The target was an ATPase from Leifsonia, or possibly one domain of it.

Target sequence: MPKDDRTRGELEDAHRDENLAARRRIDHAEEAVAHYRSRMTSMQESFYEFAARNDAANDPEFRTALQNVTDEIDRNVREASAAIARLEEEHQAALARQARELDDHADAQREKRQATD

Starting minibinder sequence: EVFRYFEDMLHGAFPLYKLVLRLVKKFMKRNSDDDDEEKEEDIEELEEILEELEEVFEEIREVAEEIEEE

This is the structural model for those sequences.
Amino acid sequence: MPKDDRTRGELEDAHRDENLAARRRIDHAEEAVAHYRSRMTSMQESFYEFAARNDAANDPEFRTALQNVTDEIDRNVREASAAIARLEEEHQAALARQARELDDHADAQREKRQATD
Amino acid sequence: EVFRYFEDMLHGAFPLYKLVLRLVKKFMKRNSDDDDEEKEEDIEELEEILEELEEVFEEIREVAEEIEEE
Repeated sequence: MPKDDRTRGELEDAHRDENLAARRRIDHAEEAVAHYRSRMTSMQESFYEFAARNDAANDPEFRTALQNVTDEIDRNVREASAAIARLEEEHQAALARQARELDDHADAQREKRQATD
Repeated sequence: EVFRYFEDMLHGAFPLYKLVLRLVKKFMKRNSDDDDEEKEEDIEELEEILEELEEVFEEIREVAEEIEEE
């Protein structure tokens, strides 16, 4: 790694900012998935209630369309959840990289102090 | 990338949502022999719920764009 002109404090501040951004990103994604699922479920319930009031709940075309919506919702949630798991993996990898950067910075500072002695 | 999956959620769900809306409106009209005020209120309520769903899609798109920027 190249020599780092930052202080240890500046490096730690950069890591903290990176970690906060990663956490915000994961939290936003989790909230979005939960919101999507909640609103889509409510919409399906409303469609079924309207269909039942209008004697359409047993119509094969309507039931097929609603099933297709249900399947799409489930697939979208599953895929988004897998993407969130990848964000978690990326965050864990970033933590490991940050630990190595701190070690390298400490080594570089030790060499610099010894050279000036 | 999470942004791509959230965009897929919007792209894949929108046509199915519109299909369901069309079918519900079709069946509501088929069972209405006159312009019943209660059915008109039900249609308006359904359309408000569906507008809210479009807002949810836009919120998800905004979150996906924020995630990509960060």

All structures here were computed, and each change in binding reflects how a prediction model judged that variant's interface, not a measurement.

The first mutant changed the binder's D to K at position 8, P to F at position 15 and E to M at position 70. Computed binding went up sharply from a start that had no reliable placement on the target. In the binder's first helix, K8 formed a salt bridge with target E79 and a backbone hydrogen bond with N76, while F15 lay against target E72. At the binder's tip, M70 rested on target R25 and H28. Removing a proline may also have steadied the helix, though the contributions could not be separated here. All three mutations were carried forward.

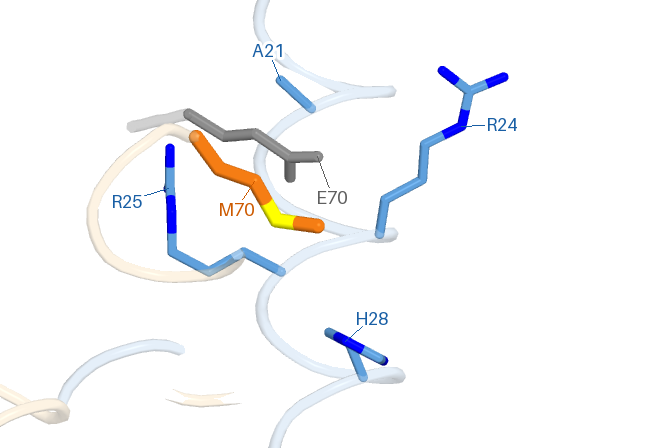
E to M at position 70 near target R24, R25 and H28, with the old side chain gray, the new one orange and target residues blue. Each close-up shows one of several predicted models, with close polar atoms joined by dashes; a bond that most other predictions lack is treated as absent in the text.

Next came K to D at position 8, L to V at position 19 and E to H at position 45. This mutant ranked far lower, and the binder shifted. D8 put a negative charge near target E79. L19 had reached target F47, F62, A65 and L66, whereas the shorter valine kept only A65. In the second helix, H45 gave up the salt bridge to target R53 and the contact with F50, only grazing S46. Any of these could have contributed.

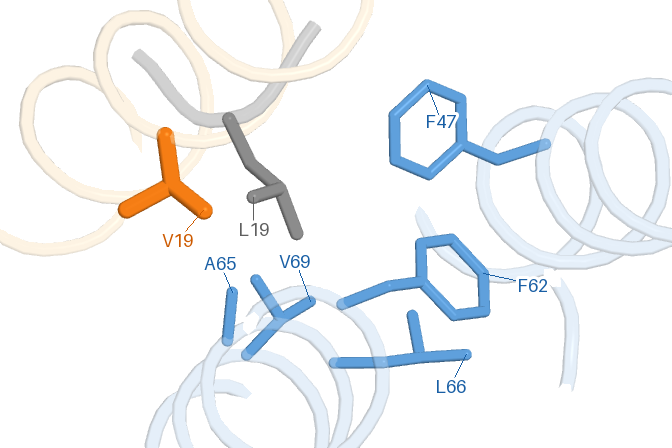
L to V at position 19, with target F47, F62, A65, L66 and V69.

E to N at position 59, in the second helix, was predicted to weaken binding. The glutamate had made a hydrogen bond to target H35 and a salt bridge with R39. Asparagine, shorter and uncharged, kept neither and merely brushed target A32, suggesting that reach and charge were useful here.

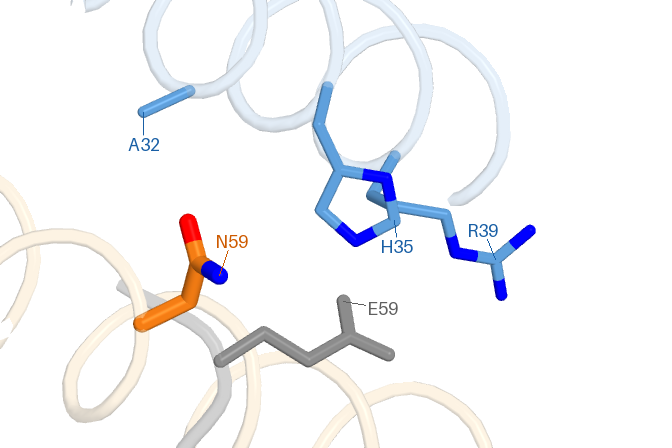
E to N at position 59, with target A32, H35 and R39.

With F to Y at position 27, computed binding went down steeply. This first-helix phenylalanine had sat against target F50 and N54, but the tyrosine met A56 instead. The added hydroxyl may have been hard to accommodate in the original spot.

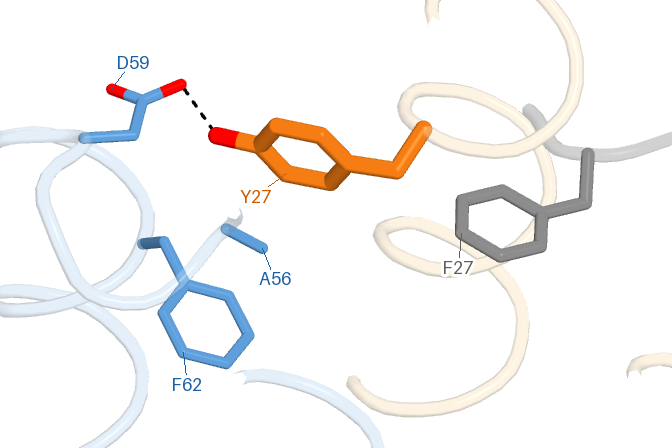
F to Y at position 27, with target A56, D59 and F62 and the old binder laid onto the new pose.

G to I at position 12 ranked much lower, and the model could no longer place the binder with confidence. The glycine had lain in light contact with target Y36, M40, V69, E72, I73 and N76. So enclosed a site on the first helix probably had no room for a branched side chain.

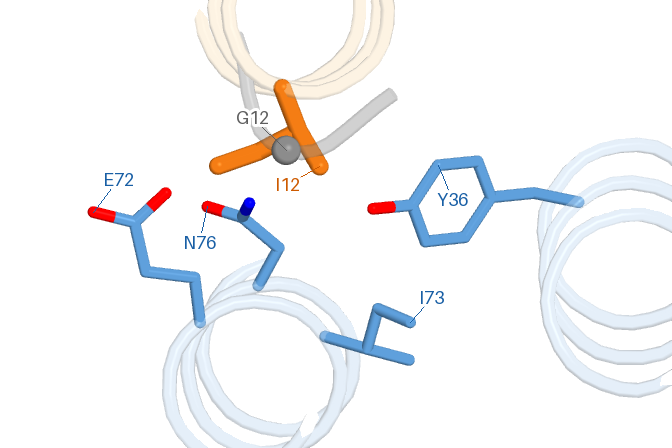
G to I at position 12, with target Y36, E72, I73 and N76.

A second-helix mutant combined L to V at position 46, E to I at position 66 and I to S at position 67. It was predicted to weaken binding greatly, and no dependable complex emerged. L46 had packed against target F47 and F50, E66 had hydrogen-bonded to H28, and I67 had covered R25 and A29. Shrinking two hydrophobic side chains while removing a hydrogen bond plausibly cost too much, but no single cause was isolated.

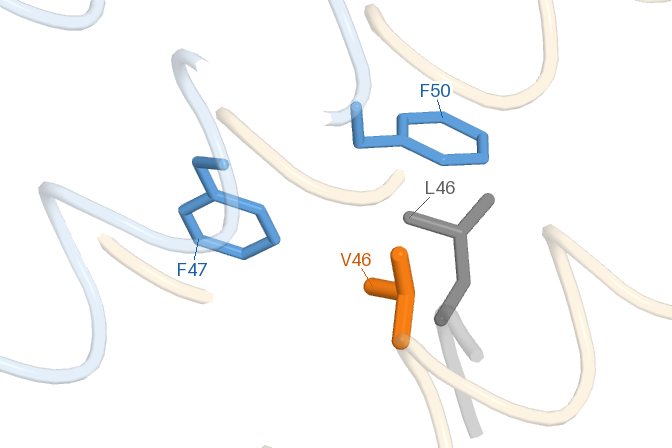
L to V at position 46, with target F47 and F50.

Computed binding went down with E to S at position 55. Like E59 a turn along the helix, E55 had formed a salt bridge with target R39, whereas serine made no lasting contact. Binder E45, I49 and M70 also lost some packing. Both acids beside R39 therefore seemed to matter.

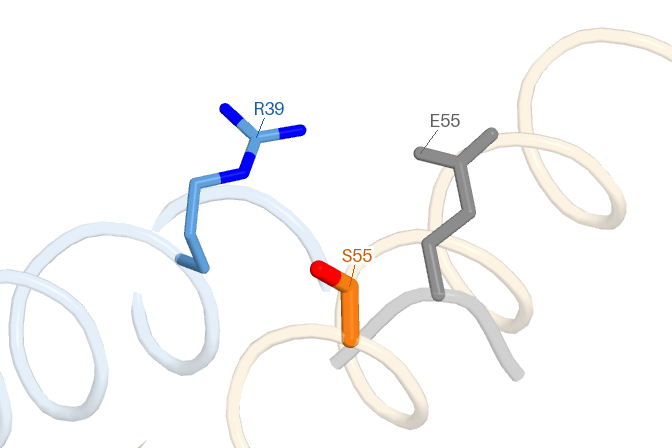
E to S at position 55, with target R39.

I to P at position 60 ranked far below the best design so far. The isoleucine had leaned on target Y36, and with proline the binder's placement became uncertain. Proline lacks the amide hydrogen that a helix needs, so it probably distorted the second helix as well as removing a hydrophobic contact.

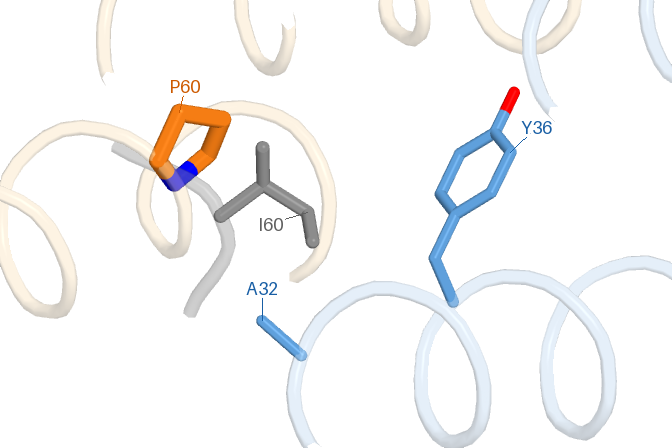
I to P at position 60, with target A32 and Y36.

L to T at position 23 left computed binding essentially unchanged. Threonine still touched target F47 and F50 from the first helix, as leucine had. Elsewhere, binder D42 gained a salt bridge with target R53 while binder E45 lost contact with F50. The site appeared to tolerate a smaller, partly polar residue, but L23 was retained.

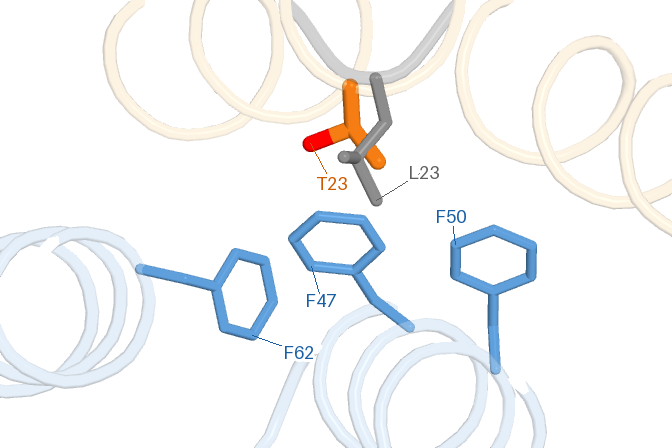
L to T at position 23, with target F47, F50 and F62.

The next mutant carried Y to H at position 5, L to G at position 23 and R to P at position 30, all in the first helix. It ranked lower. H5 still met target E79 and A83 but lacked the tyrosine's contact with A80 and hydrogen bond to R86. G23 only skimmed target F47 and F50, and P30 lost the arginine's faint contact with N54. Glycine and proline may also have loosened the helix, although the individual effects remained unresolved.

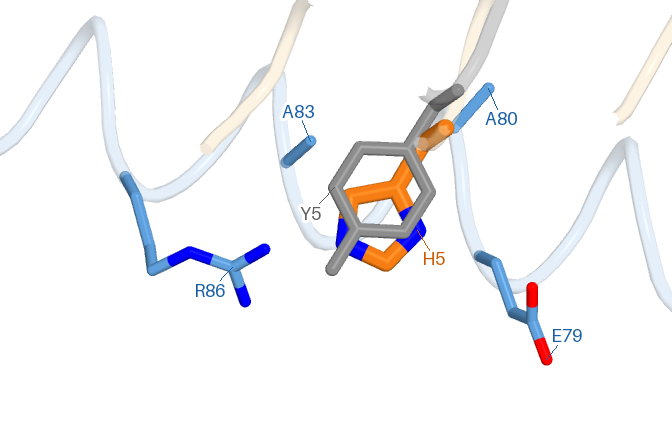
Y to H at position 5, with target E79, A80, A83 and R86.

Together, L to I at position 23, R to K at position 30 and M to Y at position 70 were predicted to weaken binding. I23 traded target F47 and F50 for F62, and K30 made no steady contact. Y70 kept target R25 and left H28, instead packing against R24 and hydrogen-bonding to it. Binder D42 also gained polar links to target R53 and N54. The new bonds evidently did not bring a net gain, and the contacts did not single out a cause.

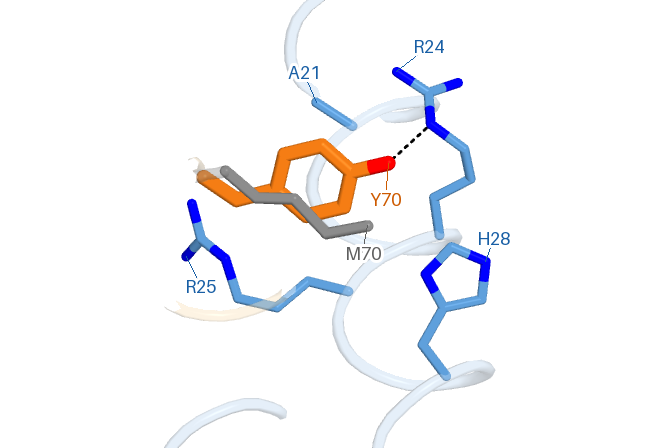
M to Y at position 70, with target R24, R25 and H28.

On its own, M to Q at position 70 sent computed binding down. Glutamine kept target R25 but, like tyrosine, lost H28, and binder I67 slipped off target A29. A flexible, nonpolar side chain seemed to suit this end of the interface better.

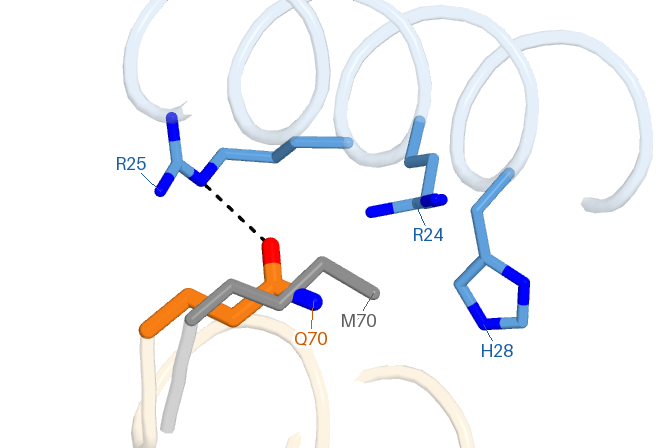
M to Q at position 70, with target R24, R25 and H28.

E to H at position 52 ranked much lower and left the binding mode unresolved. This second-helix glutamate had simply packed against target M43, which did not explain so large an effect. A rigid ring may have fitted poorly, or the negative charge may have been useful near target R39.

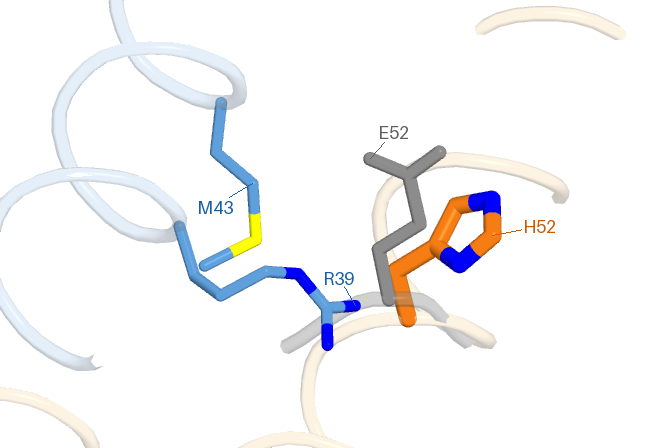
E to H at position 52, with target R39 and M43.

Another mutant made L to Y at position 16, L to P at position 46 and I to S at position 60. Computed binding dropped steeply, with no trustworthy placement. L16 had nestled among target M40, F47 and V69, while L46 had met F47 and F50, and I60 had met Y36. Crowding by tyrosine, helix disruption by proline and lost packing with serine were all possible reasons.

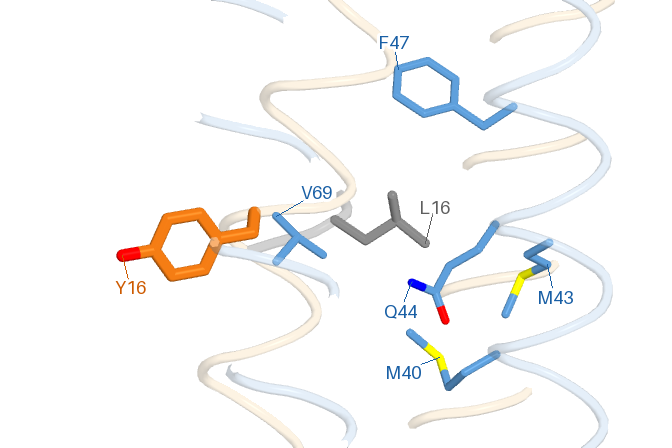
L to Y at position 16, with target M40, M43, Q44, F47 and V69 and the mutant laid onto the earlier design's pose.

K to D at position 8, now tried alone, was predicted to weaken binding severely. Aspartate kept neither the salt bridge with target E79 nor the hydrogen bond with N76, and binder Y5, F15 and L16 each lost packing. This reversal was thus enough for a large drop, probably because a positive charge facing E79 helped seat the first helix.

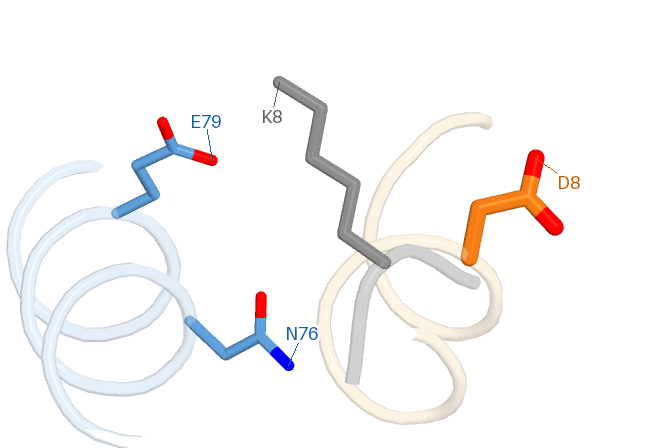
K to D at position 8, with target N76 and E79.

I to L at position 67 ranked far higher. Near the end of the second helix, leucine kept target A29 and exchanged R25 for H28, while distant binder L23 gained target A56. Leucine branches farther from the backbone and favors helices more than isoleucine does, which may have improved the fit, though the modest contact changes did not fully explain the gain. The mutation was carried forward.

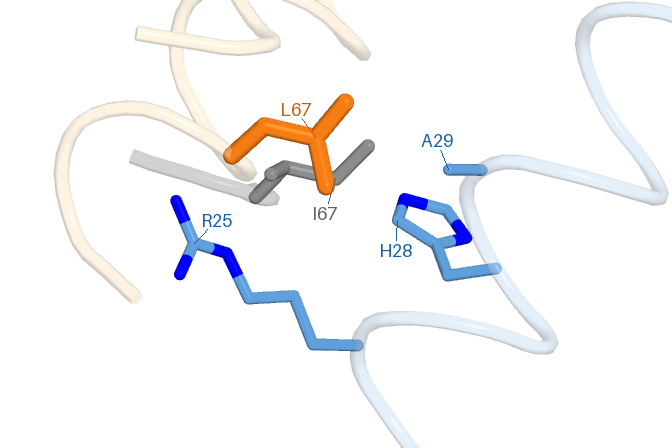
I to L at position 67, with target R25, H28 and A29.

Against this new best design so far, V to P at position 20 sent computed binding far down. Valine had packed on target F47, but the binder shifted and proline met F62, A65 and V69. Binder M9 lost its backbone hydrogen bond to target Y36, F15 left E72, and L16 left M40. Despite some new contacts, a proline within the first helix probably disturbed its alignment.

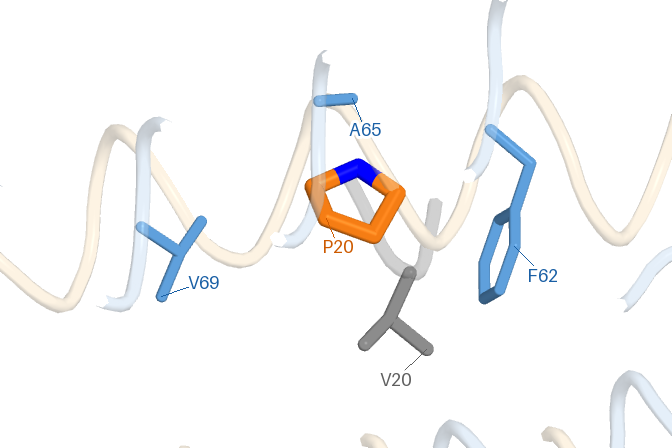
V to P at position 20, with target F62, A65 and V69 and the old binder laid onto the new pose.

The best design overall carried K8, F15, L67 and M70. It ranked far above the start and had a confidently predicted interface.

Final sequence: EVFRYFEKMLHGAFFLYKLVLRLVKKFMKRNSDDDDEEKEEDIEELEEILEELEEVFEEIREVAEELEEM

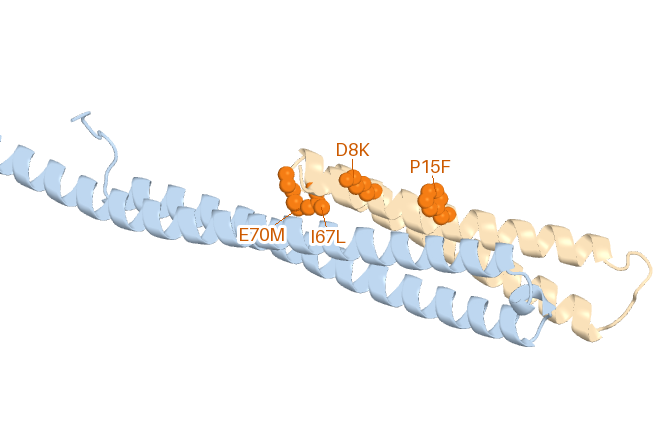
The whole final complex, with the target pale blue, the binder pale orange and side chains that differ from the start as orange spheres.

The predictions favored two unbroken helices presenting a hydrophobic face. Binder L16, L19, V20, L23, F27, L46 and I49 covered the patch around target F47 and F50, and V56 and I60 met target Y36, although not all were tested singly. Position 12 did better with glycine than isoleucine and position 27 with phenylalanine than tyrosine, while position 23 tolerated threonine. Near target R25, H28 and A29, leucine at 67 and methionine at 70 ranked highest.

Around this core, the predictions favored lysine at binder position 8 facing target E79, glutamates at 55 and 59 facing R39, and glutamate at 52 beside M43. They disfavored prolines within the helices, bulk at position 12, an acid facing E79 and the loss of either acid paired with R39.